Side-chain changes in a minibinder against EstR

The target was EstR, a helix-turn-helix transcriptional regulator. Its site combined an exposed strand edge, a neighboring helical surface rich in nonpolar side chains, and an adjoining patch formed by helices and loops.

Target sequence: MAALPSLRQLSYLVTLSETLHFTEAARRSFVTQSTLSGGIMELERLLGGVLVERDRQNVRLTPLGEQVVARARVLLADAQDLMRLSREMSEPLTGDLHLGIIPTIAPFILTQLLDEVHKQLPKIQLHLHEAQSEKIVERLEHGNLDMVVLALPFDTRGLKVADIAKENLYLVCNKHDKHSVNAHSLDDLDLSRLMLLEEGHCLRDHALSACPIGERKNDNRLKASSLPTLVEMVSSNLGFTLLPEIAINTHMLKFNDDLLVKEIENAPSRTLALITRKSTPLQSEFDVILDILKRITATLH

Starting minibinder, 73 residues: RFVIELNVRIDDLLVYLLDHLDTAIGELLLAAAEEALEPGDTASVRTPHGSAEATRSDDTITIIVVLDPDADR

Modelled complex:
Amino acid sequence: MAALPSLRQLSYLVTLSETLHFTEAARRSFVTQSTLSGGIMELERLLGGVLVERDRQNVRLTPLGEQVVARARVLLADAQDLMRLSREMSEPLTGDLHLGIIPTIAPFILTQLLDEVHKQLPKIQLHLHEAQSEKIVERLEHGNLDMVVLALPFDTRGLKVADIAKENLYLVCNKHDKHSVNAHSLDDLDLSRLMLLEEGHCLRDHALSACPIGERKNDNRLKASSLPTLVEMVSSNLGFTLLPEIAINTHMLKFNDDLLVKEIENAPSRTLALITRKSTPLQSEFDVILDILKRITATLH
Amino acid sequence: RFVIELNVRIDDLLVYLLDHLDTAIGELLLAAAEEALEPGDTASVRTPHGSAEATRSDDTITIIVVLDPDADR
């Protein structure tokens, strides 16, 4: 069998890809610059290609280097999972658990999730992290999170996925919105008045999935930076929006006398999912968290 | 114990506050947000239920809440 790169060599390359500065990468790796550079040169020799280019004082990855970094991050995360395996087999359901959740789920389940984890996983120290789907999936792949909760469709290639619940998006409009209040289906609505969250929120894409392709390319819609701003704009009759079922009974909507919230035909939908790395040693924790999330969403739906 | 890290736009914090106002985490989030009102502000607050540290940047806030679920037993 041919010689393999070491995890240390891969780690040096990944660190350099983040700093783009050899001295800083060496500092973060707790080695000298010559040791880090030598490790990367050996990695290049083993792979038979150049991974890093220097142009005077500029450092950048080659196209091969970028591909190797992407793969190296997964290998390093798997190695971290391997290191946890013995502890997990001897002491399941204990220790730290890092769970990421997207902004259009987290606030609506927070208290129930904490209560259920306290009751069912008393030896777990839960660390919750809120971030948008791209970021929490990145943090999962890099080993910074153990599990994530997000909404499908989303590109989860290479990850272990379990469905929590499917939910439709609901029409939310001003009670006096003569363009929207009598809509029976999405086809009855003036989609130029559809208000959306800014790019980066998966909920935006789920709402747009019901739109004709030409409407998806229209960038002149009013956009909101946050869910409260979106609701305020709709409450002020600037347009309508589509919100997930778990959000419709919140204070923000429930106690707003200006809003109409209703189910419509052919509504776009999303599937709430719990996601982890295929190499996870935390199967017992995954199963308990999944059961908790299924029960919480059943209560809220 | 629980550690909750939020890195949210300042107005998104309202979603958490409105639905969690009467909870241990809602108290900590509100107290931390009130002490970190301007960009560059930091805050450290404690309640019988735990602690929170907040750092305000331009239009976002990072709040790290540490809850002790057994603190009032």
């Amino acid at each position: 069998m041919a010689a393999l790169p070491s995890l240390r060599q891969l780690s040096y390359l990944v660190t350099l890809s983040e700093t783009l500065h050899f001295t800083e990468a060496a500092r973060r790796s707790f080695v000298t610059q010559s040791t880090l550079s030598g490790g990367i040169m050996e990695l290049e020799r083993l792979l038979g290609g150049v991974l890093v280019e220097r142009d005077r004082q500029n450092v950048r990855l080659t196209p091969l280097g970028e591909q190797v970094v992407a793969r190296a991050r997964v290998l390093l995360a798997d190695a971290q999972d391997l290191m946890r395996l013995s502890r997990e087999m001897s002491e399941p359901l204990t220790g730290d658990l890092h769970l990421g959740i997207i902004p259009t789920i987290a606030p609506f389940i927070l208290t129930q999730l904490l209560d259920e984890v306290h009751k069912q996983l008393p030896k777990i120290q839960l660390h919750l992290h809120e971030a948008q789907s791209e970021k929490i999936v990145e943090r999962l792949e890099h080993g910074n999170l153990d599990m994530v909760v997000l909404a499908l469709p989303f590109d989860t290639r290479g990850l272990k996925v379990a469905d929590i619940a499917k939910e439709n998006l609901y029409l939310v409009c001003n009670k006096h919105d003569k363009h929207s209040v009598n809509a029976h289906s999405l086809d009855d609505l003036d989609l130029s008045r559809l208000m959306l969250l800014e790019e980066g929120h998966c909920l935006r894409d789920h709402a747009l999935s019901a739109c004709p392709i030409g409407e998806r390319k229209n960038d002149n819609r009013l956009k909101a930076s946050s869910l409260p701003t979106l609701v305020e704009m709709v409450s002020s009759n600037l347009g309508f929006t589509l919100l997930p079922e778990i959000a419709i009974n919140t204070h923000m909507l429930k106690f707003n006398d200006d809003l109409l919230v209703k189910e419509i035909e052919n509504a776009p939908s999303r599937t709430l999912a719990l996601i982890t790395r295929k190499s996870t040693p935390l199967q017992s924790e995954f199963d308990v968290i999944l059961d908790i999330l299924k029960r919480i969403t059943a209560t809220l739906h | 114990r629980f550690v909750i890290e939020l890195n949210v736009r300042i107005d998104d914090l309202l979603v958490y506050l409105l639905d969690h106002l009467d909870t241990a985490i809602g108290e900590l989030l509100l107290a931390a947000a009130e002490e970190a009102l301007e960009p560059g502000d930091t805050a450290s607050v404690r309640t019988p239920h735990g602690s929170a540290e907040a750092t305000r940047s331009d239009d976002t806030i990072t709040i790290i809440v540490v809850l002790d679920p057994d603190a009032d037993r």

All structures and effects on binding described here were computed, not measured.

In the starting model, the binder's first strand paired with target residues L126 to E130 through the backbone of V3 and E5, while F2 lay against target L114, V117, H118 and L126. The binder's first helix covered the patch around target P107, P228 and H251. Each step modified the best design so far, termed the parent sequence, which was initially the starting design.

The first step changed P to S at position 69, a binder loop residue that rested against target H118. Computed binding went down. Serine only grazed H118, and binder D70 lost its hydrogen bond to that histidine. The rigid proline ring may have both supplied contact and held its neighbor in place.

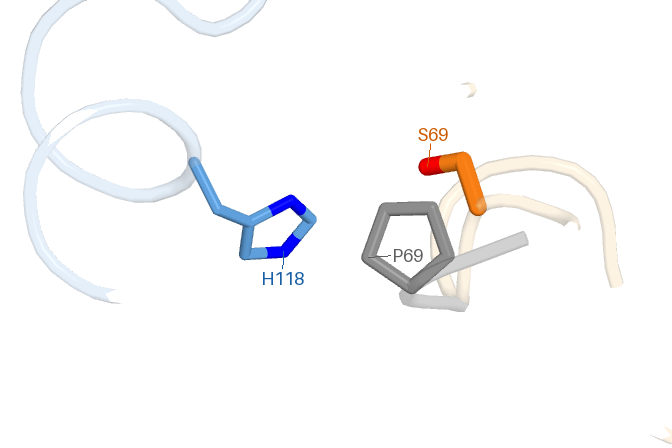
P to S at position 69 beside target H118, with the old side chain in gray, the new one in orange and the target in blue. Throughout, dashed lines are the polar contacts of just the one model drawn; a bond that most other predictions lack is treated as absent in the text.

Step 2 changed D to R at position 12 in the first helix, where aspartate touched target S226 and accepted a hydrogen bond from the L227 backbone. The calculation strongly disfavored the change. Arginine reached target P103 and formed a salt bridge with E130, but the original contacts disappeared, as did the backbone bond from binder V3 to target L128. The new charge pair apparently could not replace a short acceptor suited to the target backbone.

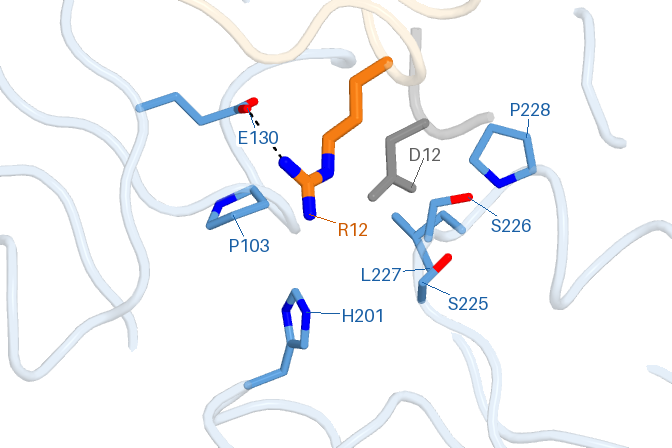
D to R at position 12, with target residues including P103, E130, S226 and L227.

In step 3, the change was V to W at position 15, a first-helix residue nestled among target P107, F108, P228 and M252. The variant came out behind in the prediction. Tryptophan lost P107 and added L227 and V231, while the binder moved and its strand pairing altered. The large ring probably could not be accommodated without disturbing contacts elsewhere.

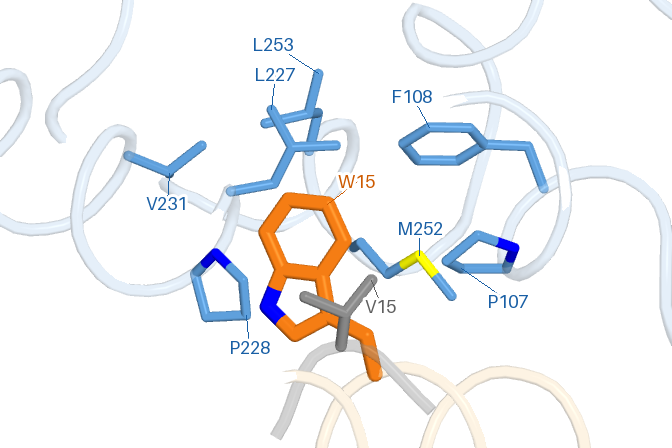
V to W at position 15, with target residues including P107, F108, L227, P228, V231 and M252.

Step 4 combined Y to F at position 16 with L to R at position 18, both in the first helix. Y16 had contacted target A106, P107 and L110 and hydrogen-bonded to E130, while the L18 backbone bonded to target H251. Computed binding was essentially unchanged, and the parent sequence was retained. The binder repositioned, placing F16 against target P107, F108, T250 and M252 and leaving R18 without a persistent partner. The new ring contacts may have offset the lost hydrogen bonds, although this step could not separate the two changes.

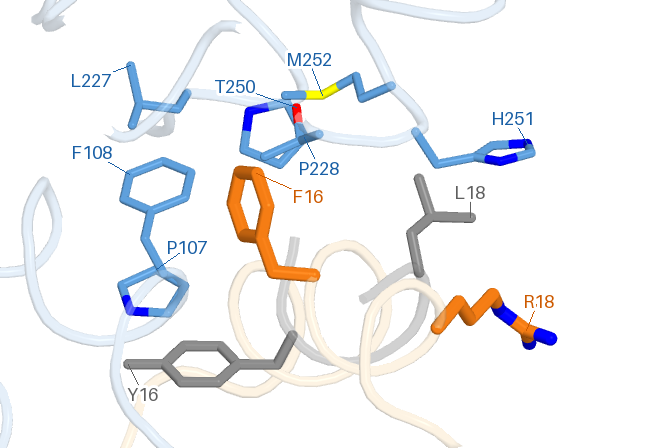
Y to F at position 16 and L to R at position 18, with target residues including P107, F108, T250, H251 and M252.

Step 5 changed L to Q at position 6, a first-strand residue that only brushed target E130. This was predicted to weaken binding greatly. The binder could no longer be placed reliably on the target, so its contacts offered no explanation. One possibility was that leucine supported the binder's own fold in a way that polar glutamine could not.

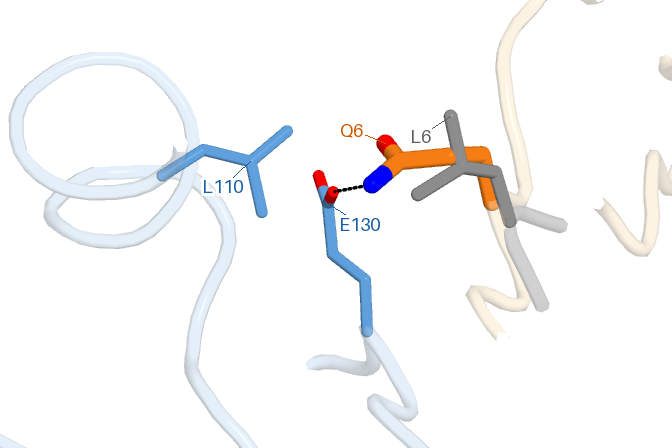
L to Q at position 6, with target L110 and E130.

Step 6 changed E to K at position 5. This strand residue paired with the backbone of target L128 and E130 and also hydrogen-bonded to H129. The change was computed to be unfavorable. Lysine kept only the L128 pairing, and binder Y16 lost its hold on target E130. Replacing an acceptor with a positively charged donor probably suited H129 poorly and loosened this end of the strand.

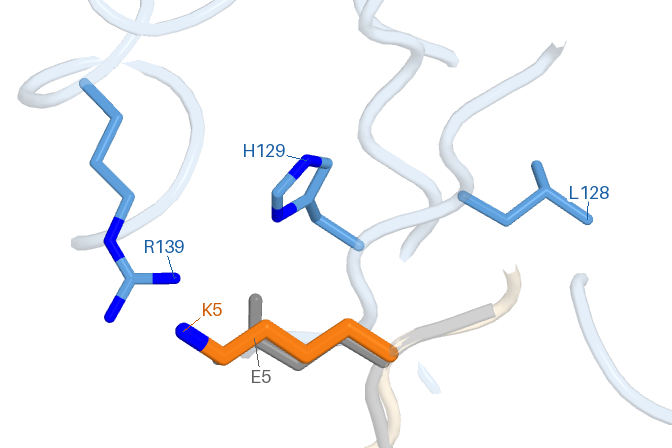
E to K at position 5, with target L128, H129 and R139.

In step 7, the change was I to Q at position 4, a strand residue lying against target L128. Computed binding fell sharply. Glutamine instead touched target L114 and bonded to its backbone, and in the displaced binder F2 lost target L114, V117 and L126. A polar amide appeared to be a poor match for this nonpolar surface, even with a hydrogen-bond partner.

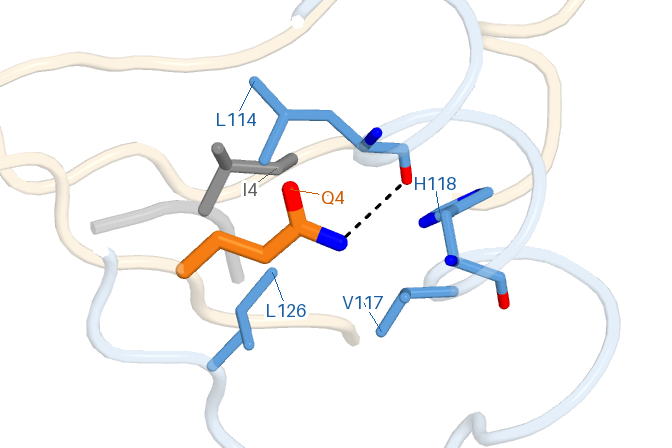
I to Q at position 4, with target L114, V117, H118 and L126 and the old binder overlaid on the new pose.

Step 8 replaced the same L128 contact through a change of I to S at position 4. The calculation disfavored it, though less than glutamine. Serine made only glancing contact with target L114 and L126, the binder again moved, and V3 lost its pairing with target L128. Together, the two variants suggested that a hydrophobic side chain here helped keep the strands aligned.

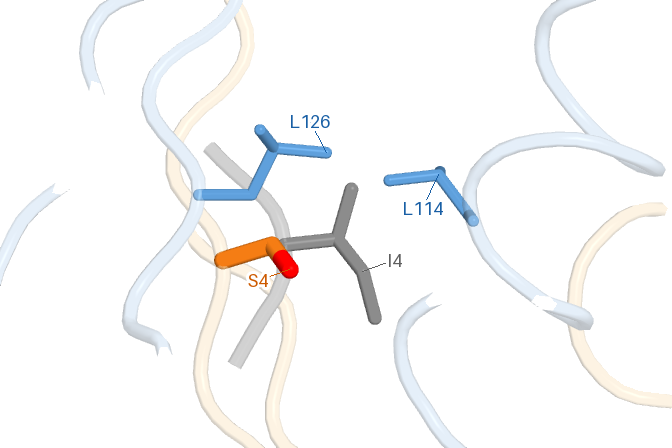
I to S at position 4, with target L114 and L126 and the old binder overlaid on the new pose.

Step 9 combined V to M at position 8 with I to F at position 25. V8, in a loop, had grazed target E130, and I25, in the second helix, had rested on target L110. The variant came out ahead in the prediction and became the parent sequence. Both new residues kept the same partners, and binder D19 gained packing against target H251. The larger side chains may have filled space better, but the contacts did not clearly explain the gain, and neither change was tested alone.

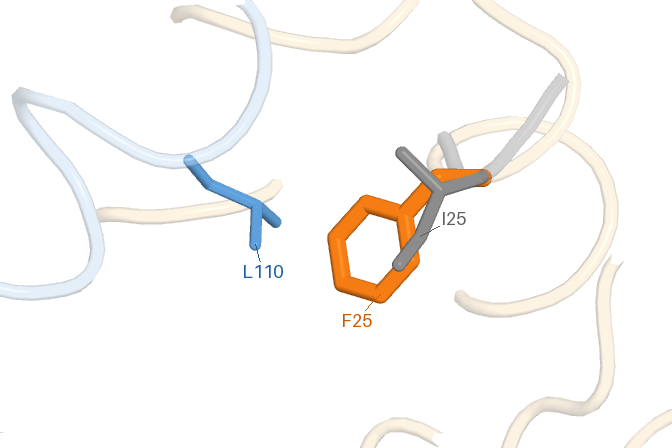
I to F at position 25, with target L110.

Step 10 changed V to I at position 3, where valine touched target H127 and paired with the backbone of L126 and L128. Predicted binding stayed about level, and the change was not kept. Isoleucine preserved these interactions and added contact with target Q125. The position probably contributed mainly through its backbone, which either strand-favoring residue could present.

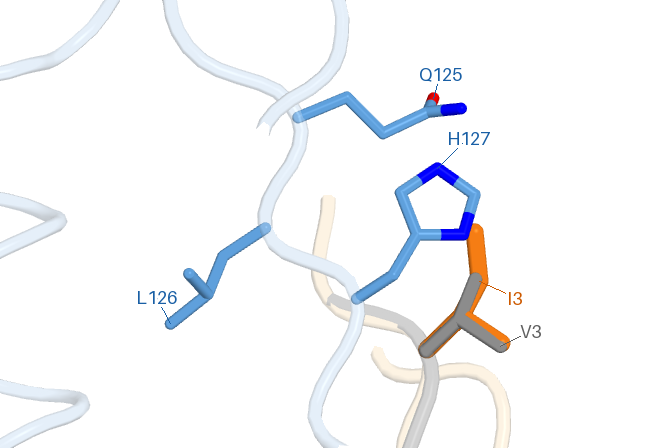
V to I at position 3, with target Q125, L126 and H127.

Step 11 changed Y to F at position 16 alone. The tyrosine lay against target A106, P107, L110 and E130, with a hydrogen bond to the glutamate. Computed binding went down steeply. Phenylalanine retained the nonpolar contacts but lost E130, and binder L18 lost contact with target M252. Because the two rings differ only by a hydroxyl, the bond to E130 appeared important in this binding arrangement.

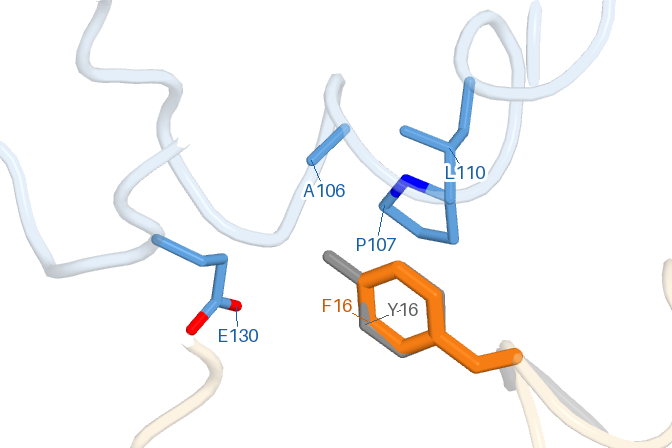
Y to F at position 16, with target A106, P107, L110 and E130.

Step 12 applied Y to F at position 16 and L to R at position 18 to the current parent sequence, in which Y16 bonded to target E130 and L18 touched target H251 and M252. The pair was computed to be roughly neutral and was not carried forward. As in step 4, the binder moved, with F16 now meeting target P107, F108, P228, T250 and M252. Comparison with step 11 showed that R18 offset the predicted cost of F16. It had no lasting target contact itself, so it probably acted by favoring the alternative placement.

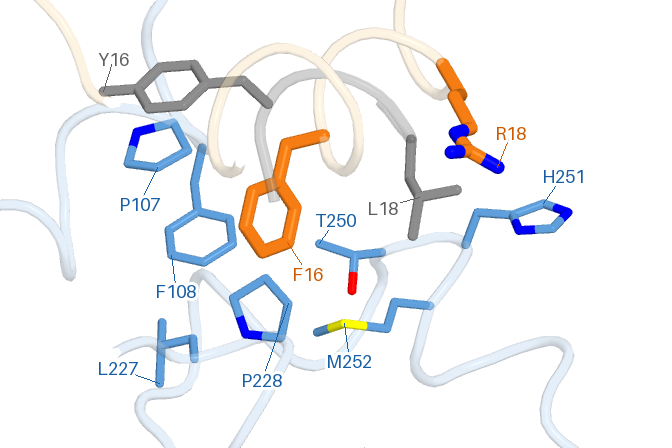
Y to F at position 16 and L to R at position 18, with target residues including P107, F108, P228, T250, H251 and M252.

Step 13 paired R to L at position 1 with Y to F at position 16. The terminal R1 had hydrogen-bonded to target Q125 and the L126 backbone, while Y16 spanned target A106, P107, L110 and E130. The variant came out far behind in the prediction. L1 only skimmed Q125 and L126, F16 kept just P107, and binder D12 lost its bond to target L227. Leucine offered no rescue, and its own effect was unclear because F16 alone had already been strongly disfavored.

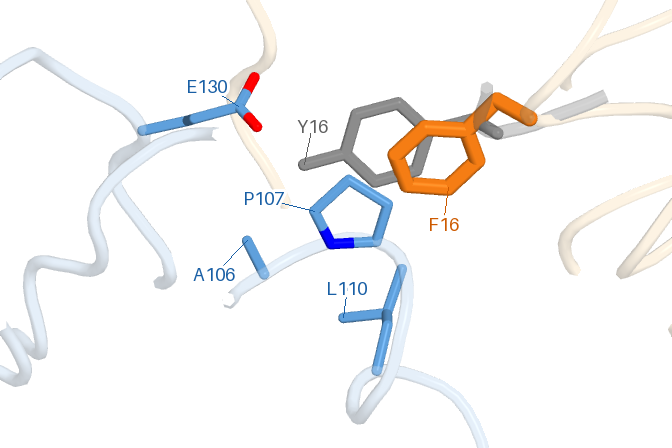
Y to F at position 16, with target A106, P107, L110 and E130.

Step 14 changed R to D at position 9, a loop residue that touched and hydrogen-bonded to target S225. The change was predicted to strengthen binding and was kept. Aspartate had no consistent target partner, but the binder settled differently: I4 moved from target L128 to L114, and N7 formed hydrogen bonds with target E130. The benefit was therefore probably indirect, arising from a placement that extended the interactions along the strand edge.

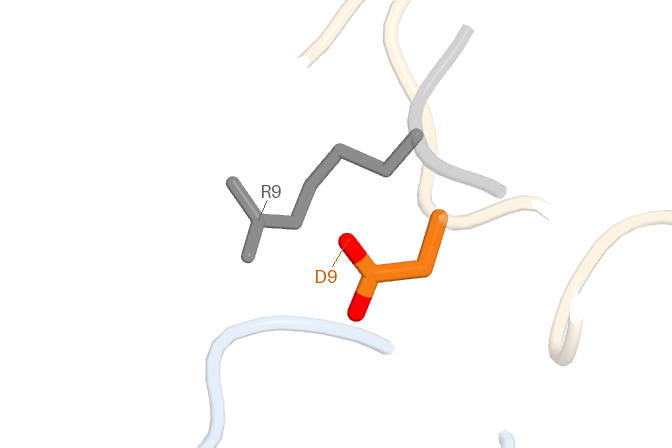
R to D at position 9, with the old binder overlaid on the new pose and no target residue near enough to be drawn.

The best design overall carried V to M at position 8, R to D at position 9 and I to F at position 25. It came out ahead of the starting design in the prediction, and its interface was modelled with confidence.

Final sequence: RFVIELNMDIDDLLVYLLDHLDTAFGELLLAAAEEALEPGDTASVRTPHGSAEATRSDDTITIIVVLDPDADR

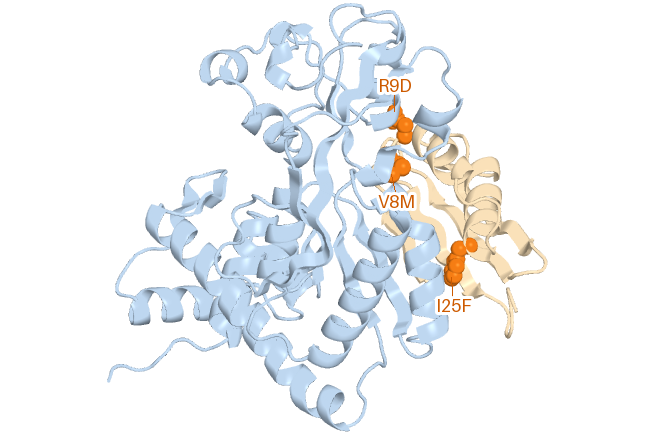
The whole final complex, with the target in pale blue, the binder in pale orange and side chains that differ from the start as orange spheres.

Overall, the predictions favored a binder strand paired with target L126 to E130, with valine or isoleucine at position 3, glutamate at position 5 facing target H129, and N7 bonding to target E130. Hydrophobic F2, I4 and F25 gathered around target L114 in the final model, with binder L29 on target L110 and L67 on target H118. In and just after the first helix, polar D12, D19 and H20 bonded to target S226, H251 and T111, respectively. Tyrosine remained the safer choice at position 16, although in the final placement it lay against target P107, F108 and P228 and no longer bonded to E130.

The calculations argued against polar replacements at binder positions 4 and 6, positive charges at positions 5 and 12, tryptophan at position 15, serine at position 69, and phenylalanine at position 16 unless accompanied by R18. They preferred aspartate to arginine at position 9 despite the loss of a direct contact, suggesting that the fit of the strand and helix together mattered more than any one added interaction.